# A minibinder for a Variovorax M23 family metallopeptidase

A tyrosine on a small helix marks one end of the binding site on this M23 family metallopeptidase from Variovorax. Beside it, the target's strands and loops present a mix of hydrophobic and charged side chains.

Target sequence: MHLSRLSSLILRAGVGAVTAATLVACSTPTPLPPMAPLPTYPQQQPAPPAPIARPAPVAPAPQSNPNASFGRPAAGPSTGRFDGNANKGIDIAGRLGEPVLAARAGQVVLVSNALPAYGTMVILKHEDDFITAYAHVSRALVAEGDTVSRGQPIAEMGQTGTDRVKLRFEIRKAGVAVDPEPYLSGRMQ

Starting binder, 85 residues: QIFLESAEEFAIAFKRLYKEYLEEEGEDEEDEDLEIEVLPFEDIDDNPMLLIVVRRKDGTRRGYVIEADEDPESMLKKFLEKIRQ

Predicted structure:
């Protein structure tokens, strides 16, 4: 458990400059960016069709890259890929009840089953205008308002709102769904 | 793109209503201490939703998902119905 005292030093070491801009400078209503440049949906340019992926042979589950800003939220292999349409994230295979982990430190802002296609889901708010969504869970282990650390169990994998046990994991930057894999690999920050 | 043109008005009105809700719950918070973010959140079926993230003075955040609408007043009415239940 590492203390708030280090956060001020880390803040000056680089990431802090970005975090300072996100928290204090985000006073609404004015700092909502003047809305003229609002979301051109950059993710939704006609993406080339995803490569035809068949179920891969059972391989060792990908591990989190400690240098990436986001860790993997579940241990299993990815079985569904981001396409910006029906899949606004990735699907991760696993077993009912398997721990779902926070991909990045943040706060729980929503625990809800109000969107049936997501089943029961958890949404975390992170720095830098990121959120993560964790769908189809069987139950949440956290409540709205909780602060969580990267790798902390936040839910149990389930099948709510879908036809098989899996985790749907989404990353959204400034409200726009993005492909999680580059963020999980550390290619994007 | 209609959300873009009224987002500032929506955020202002939402903040006012959220303060009233907090007062009903026995809490009080100044405008400067309450931060509102409004994010598009298209769901899996491409239904237009908004994720509204409220940050309180103590730094805690809570989110609300509502249907996006061209009419800010309609969105606020739906929100009020949800939080008062």
């Amino acid at each position: 458990m590492h203390l708030s005292r280090l956060s001020s030093l880390i803040l000056r070491a680089g990431v802090g400059a970005v975090t300072a801009a996100t928290l204090v400078a985000c006073s609404t209503p004015t700092p909502l960016p003047p809305m003229a440049p609002l979301p051109t949906y950059p993710q939704q340019q006609p993406a080339p069709p995803a490569p035809i992926a068949r179920p891969a042979p059972v391989a060792p589950a990908p591990q989190s890259n400690p240098n990436a800003s986001f860790g993997r939220p579940a241990a299993g292999p990815s079985t569904g890929r981001f396409d910006g349409n029906a899949n606004k994230g990735i699907d991760i295979a696993g077993r009912l009840g398997e721990p779902v982990l926070a991909a990045r430190a943040g706060q729980v802002v929503l625990v809800s089953n109000a969107l049936p296609a997501y089943g029961t889901m958890v949404i975390l708010k992170h720095e830098d205008d990121f959120i993560t969504a964790y769908a189809h869970v069987s139950r949440a282990l956290v409540a709205e308002g909780d602060t969580v650390s990267r790798g902390q169990p936040i839910a149990e994998m389930g099948q709510t709102g879908t036809d098989r046990v899996k985790l749907r994991f989404e990353i959204r930057k400034a409200g726009v769904a993005v492909d999680p894999e580059p963020y999980l690999s550390g290619r994007m920050q | 793109q209609i959300f873009l043109e009224s987002a500032e008005e929506f955020a202002i009105a939402f903040k006012r209503l959220y303060k009233e809700y907090l007062e009903e719950e026995g809490e009080d918070e100044e405008d400067e201490d309450l931060e509102i973010e409004v994010l598009p959140f298209e769901d899996i079926d491409d239904n237009p939703m908004l994720l509204i993230v409220v940050r309180r003075k103590d730094g805690t955040r809570r989110g609300y998902v509502i249907e996006a609408d061209e009419d800010p007043e309609s969105m606020l009415k739906k929100f009020l119905e949800k939080i008062r239940q």

Nothing here is measured: the structures are models, and every verdict on binding comes from a computed interface score.

The binder has two helices and three strands. In the starting model, its first strand runs past the target's K125, I131 and R172, then gives way to a loop beside that tyrosine, Y118. Its other strands face target residues including Q107, V109 and L115. Each round mutates the working design, the best binder so far, and is judged against it.

## The first strand and its loop

Round 1 makes I44E in the binder's loop, where the isoleucine rests against the target's A117 and Y118 and forms a backbone hydrogen bond to Y118. By the score the variant is level with the starting design, which stays in place. The glutamate only grazes A117, and the pose shifts, bringing the binder's M49 onto the target's L115 and its V65 onto A114. These gains may offset the lost loop contacts.

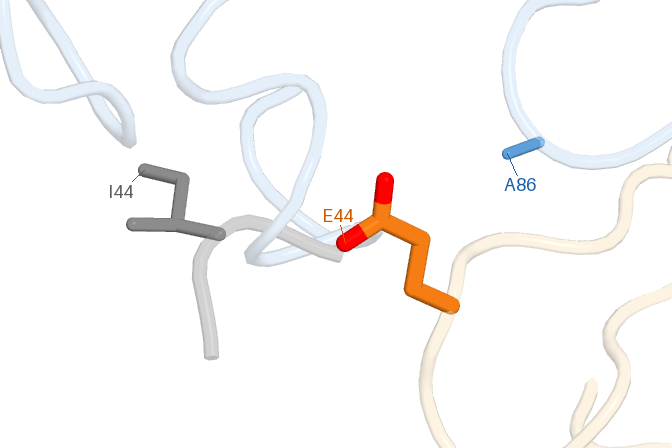
I44E near target A86, with the old side chain in gray, the new one in orange and target residues in blue. In every panel, a dashed line is a polar contact in that particular model; a bond that most other predictions lack is treated as absent in the text.

Round 2 combines A11V and F41N. The binder's A11 has no steady target contact, whereas F41 lies against the target's L115, I123, I131 and R172. The pair is inferior by the score and is dropped. Neither new residue holds a contact, and the binder adopts a different pose. A small polar amide is probably a poor substitute for a ring on this largely hydrophobic patch, although A11V could also contribute.

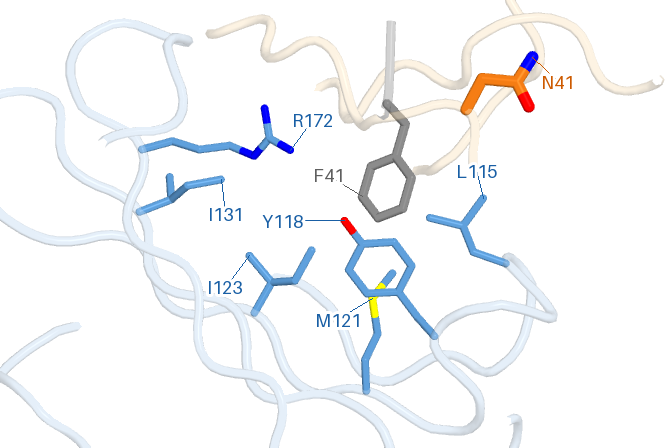
F41N with target L115, Y118, M121, I123, I131 and R172.

In round 3, L4W changes a helix residue with no lasting target contact, and L39N replaces a leucine that just brushes the target's I131. The score is about the same, so neither is kept. W4 also makes no steady contact, while N39 settles against I131. The binder's F41 loses I123 and I131 as the pose shifts, suggesting that contacts are exchanged with little net gain.

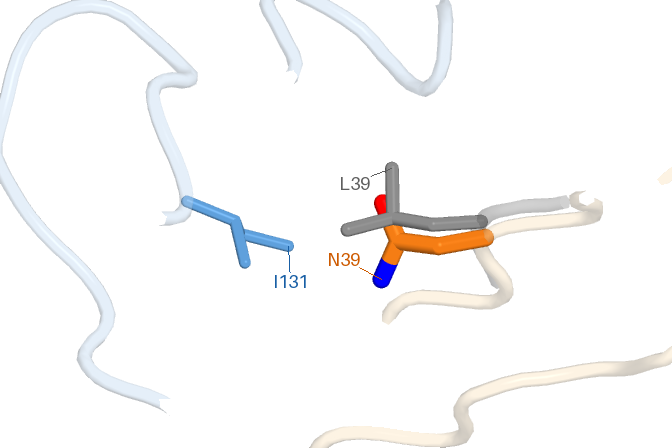
L39N beside target I131.

## The helices and the central patch

Round 4 reverses a charge on the binder's second helix with K77E, at a lysine that has no steady contact with the target. This variant is superior by the score and becomes the working design. E77 makes no steady contact either. The pose shifts and the binder's M49 meets the target's L115, but that also happens in rounds 1 and 3 without benefit, so the contacts leave the gain unexplained.

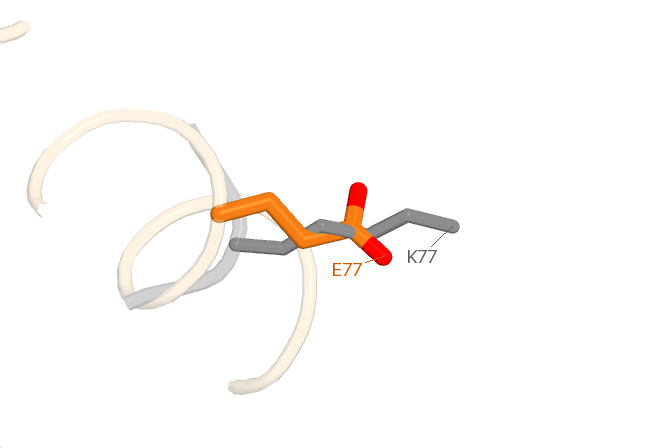
K77E, with no target residue close enough to draw.

Round 5 tests E42L. The binder's glutamate lies against the target's K88 and forms a salt bridge with it, while its backbone hydrogen-bonds to R172. The score marks the leucine variant as inferior, and E42 stays. The backbone bond survives, but K88 is released, and in the shifted pose the binder's F41 leaves the target's I123 and I131. That disturbance next door may matter more than the missing charge.

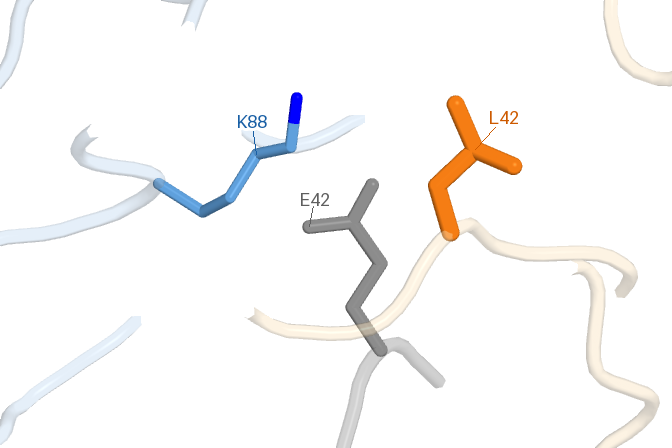
E42L beside target K88.

F41R is the only mutation in round 6, replacing the ring that contacts the target's L115, Y118, I123, I131 and R172. The result is far inferior by the score and is discarded. No reliable pose emerges, so the arginine's contacts are unknown. A likely reason is that it trades a flat hydrophobic ring for a flexible side chain carrying a positive charge toward the target's own R172.

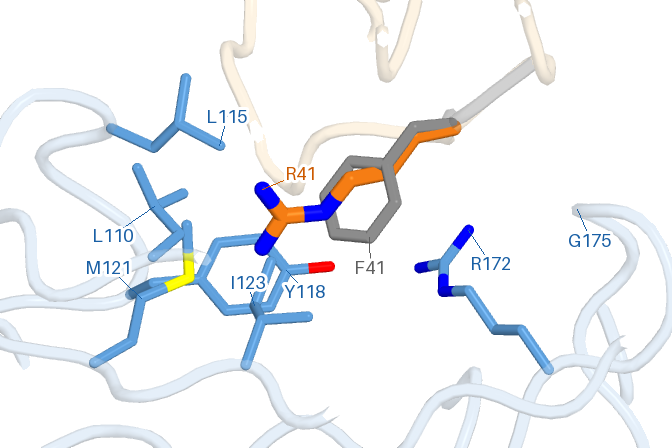
F41R overlaid on the earlier pose, among target L110, L115, Y118, M121, I123, R172 and G175.

## The third strand and the helices

Round 7 pairs R61H with E73D. On the binder's third strand, R61 has a backbone hydrogen bond to the target's Q107 and leans on K125; E73, in a helix, has no steady contact. Together they prove superior by the score, and both are carried forward. H61 hydrogen-bonds to Q107 and nestles against Q107, V109, E144 and G145, while D73 remains out of contact. The pose shifts, bringing the binder's V53 onto the target's V109. A compact, mostly neutral ring may suit this corner better than a positive charge near K125, but the two mutations are not tested separately.

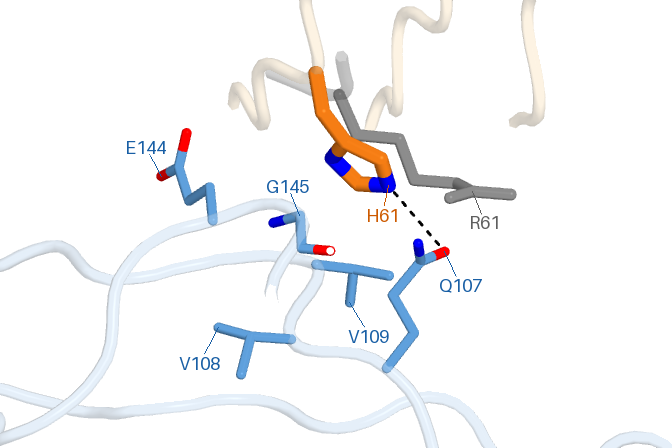
R61H with target Q107, V108, V109, E144 and G145.

Round 8 introduces E8I in the binder's first helix, where the glutamate has no consistent target partner. By the score it is inferior, and the working design is unchanged. The isoleucine finds no partner either, and although the pose shifts, no contact accounts for the decline.

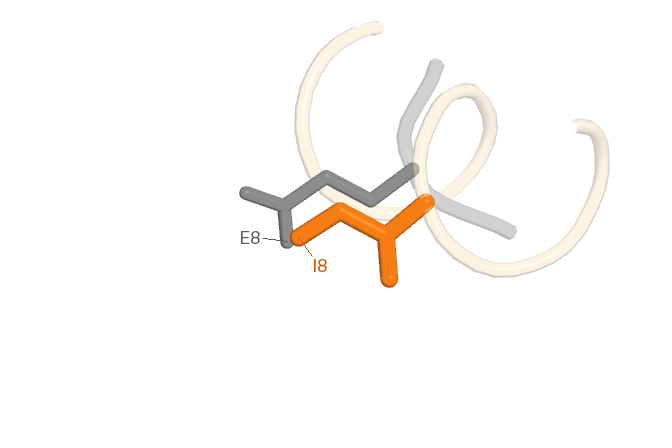
E8I, with no target residue near enough to show.

## Around Y118, L115 and R172

In round 9, I44V shortens the loop residue that lies on the target's Y118 and bonds to it through the backbone. The two designs are comparable by the score, and I44 is retained. Valine preserves both interactions, though the binder's D43 slips off Y118. The extra carbon of isoleucine appears to add little.

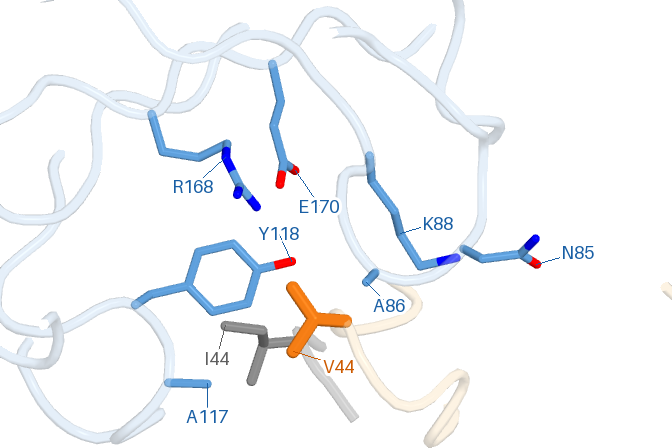
I44V with target A117, Y118 and neighbors including K88 and R168.

Round 10 makes E37D, F41M and M49V. The binder's E37 lies against the target's K125 in a salt bridge, F41 contacts L115 and R172, and M49 contacts L115. This combination is far inferior by the score, and none of it is kept. D37 maintains the salt bridge, but M41 holds only R172 and V49 scarcely reaches L115. The pose shifts, and the binder's I44 loses its backbone bond to Y118. Methionine may be too narrow and flexible to stand in for the ring, though the blame cannot be assigned to one mutation.

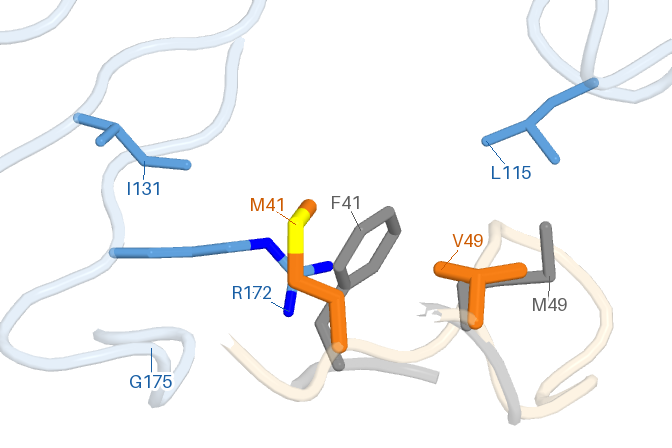
F41M and M49V with target L115, I131, R172 and G175.

Round 11 joins F41K, at the ring on the target's L115 and R172, with D45S, at a loop aspartate that skims A117. Here the score puts the variant far below the working design, making it markedly inferior, and it is set aside. Neither new residue has a steady contact. The first strand repositions: the binder's E35 takes over the salt bridge to the target's K125 from E37, and E42 loses its backbone bond to R172. Lisine-like charge on a hydrophobic patch is a plausible cause, in keeping with round 6, but D45S is not isolated.

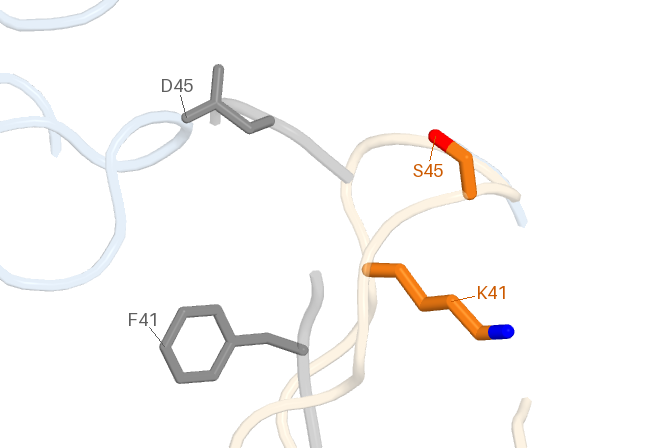
F41K and D45S, with no target residue within drawing range.

## The second and third strands

Round 12 applies M49N to the binder's second strand, where the methionine sits against the target's L115. Asparagine is superior by the score and enters the working design. N49 hardly touches L115, and the binder's L51 loses L110, but F41 now reaches the target's M121 and A133. The change may let the ring seat more fully. Shortening alone may not suffice, since V49 brings no such gain amid the other mutations of round 10.

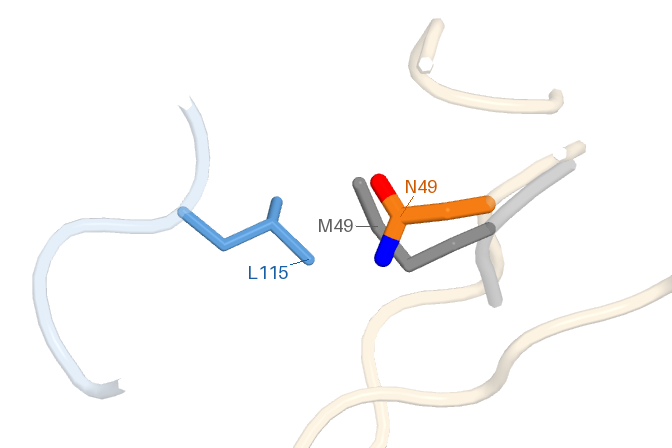
M49N beside target L115.

Round 13 adds a side chain with G63T, at a glycine whose backbone hydrogen-bonds to the target's E144. The score shows no real difference, and glycine stays. T63 keeps that bond, adds one to the backbone of the target's V109 and touches L110. Meanwhile the pose shifts and the binder's L51 leaves I123, which may cancel the benefit.

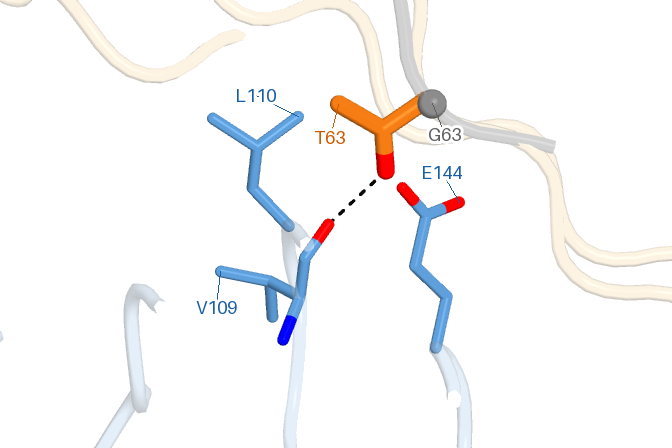
G63T with target V109, L110 and E144.

Round 14 brings together D46N, L51F and E81A. The binder's D46 forms a salt bridge with the target's K88, L51 contacts I123, and E81 has no steady partner. The trio is superior by the score, and all of it is adopted. N46 hydrogen-bonds to the target's N85 and K88, F51 spreads across L110, L115, M121 and I123, and A81 stays out of contact. The binder's F41 gives up M121 and I123, so the rings appear to share the patch. Broader hydrophobic coverage and the amide's hydrogen bonds are both plausible contributors, and neither is isolated.

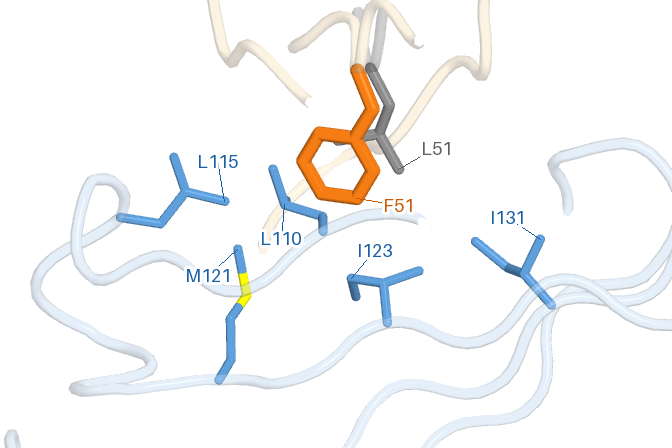
L51F with target L110, L115, M121, I123 and I131.

Round 15 tries I44M with F51I. The binder's I44 contacts the target's A117 and Y118, with a backbone bond to Y118, while F51 covers L110, L115, M121 and I123. Judged by the score the pair is inferior, so both are left behind. M44 preserves the loop's interactions, but I51 reaches only L110, and the binder's F41 returns to M121 and I123. Losing the ring's coverage is the likelier cause, although the mutations come together.

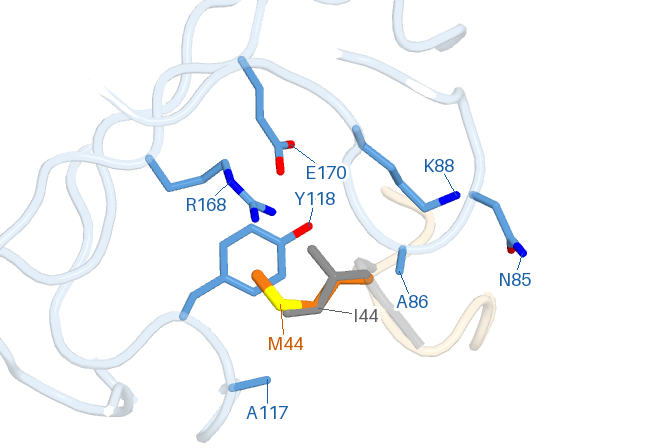
I44M with target A117, Y118 and neighbors including R168 and E170.

## The edges of the interface

Round 16 makes E42V, at the glutamate with a salt bridge to the target's K88 and a backbone bond to R172. Neither design is superior by the score, and E42 remains. Valine keeps only the backbone bond, and the pose shifts. Since E42L also loses the salt bridge, that loss alone cannot explain both outcomes. Valine's preference for strands, or the changed binder around it, may account for the difference.

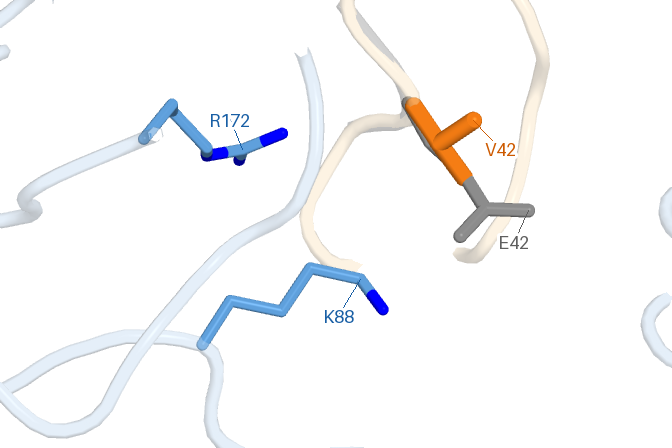
E42V with target K88 and R172.

Round 17 combines L39F, I44M and V53A. The binder's L39 touches the target's K125, I44 lies on A117 and Y118 with its backbone bond, and V53 meets V109. The variant ends up on a par by the score and is not taken forward. F39 extends across the target's V109, K125 and I131, and M44 adds R168, but A53 has only a faint contact with V109. As the pose shifts, the binder's R55 loses its hydrogen bond to Q107. The gains and losses may roughly balance.

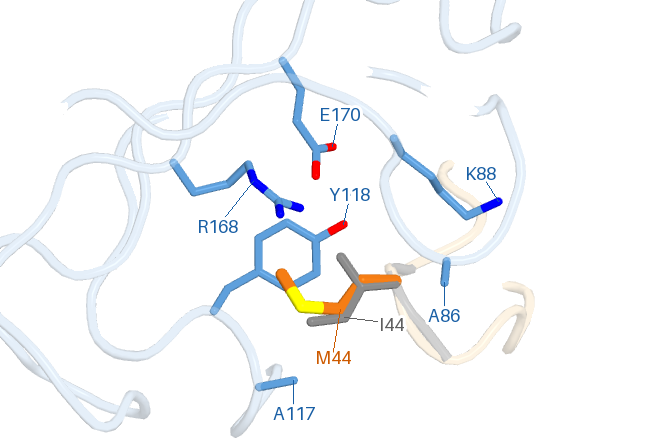
I44M with target A86, K88, A117, Y118, R168 and E170.

## The whole interface

The best design overall comes from round 14 and carries D46N, M49N, L51F, R61H, E73D, K77E and E81A. It is far superior to the start by the score, and its predicted interface is confident.

Final binder: QIFLESAEEFAIAFKRLYKEYLEEEGEDEEDEDLEIEVLPFEDIDNNPNLFIVVRRKDGTHRGYVIEADEDPDSMLEKFLAKIRQ

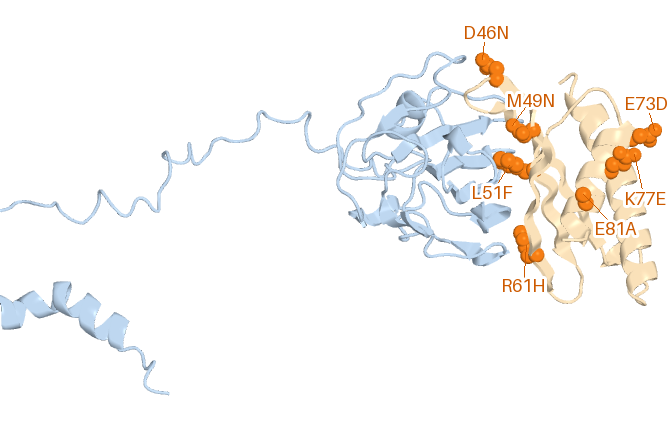
The final complex, with the target in pale blue, the binder in pale orange and side chains that differ from the start as orange spheres.

The predictions favor aromatic rings at binder positions 41 and 51. F41 lies against the target's L115, Y118, I131, A133 and R172, while F51 covers L110, L115, M121 and I123. Every variant lacking F41 is inferior, so polar or positive residues there are best avoided, and methionine shows no promise either. The evidence for F51 comes from combined mutations. Nearby, asparagine is favored over methionine at binder position 49.

Around this core, the models favor a compact hydrogen-bonding ring at binder position 61 for the target's Q107 and G145, and an amide at 46 for N85 and K88, each adopted alongside other mutations. The binder's E37 pairs with the target's K125, V53 rests on V109, and V65 on L110, A114 and L115. Binder positions 42, 44 and 63 form backbone bonds to the target's R172, Y118 and E144, respectively, and tolerate some side-chain variation, though leucine at 42 is disfavored. On the binder's helices, the predictions favor E77 and disfavor isoleucine at 8, for reasons the contacts do not reveal.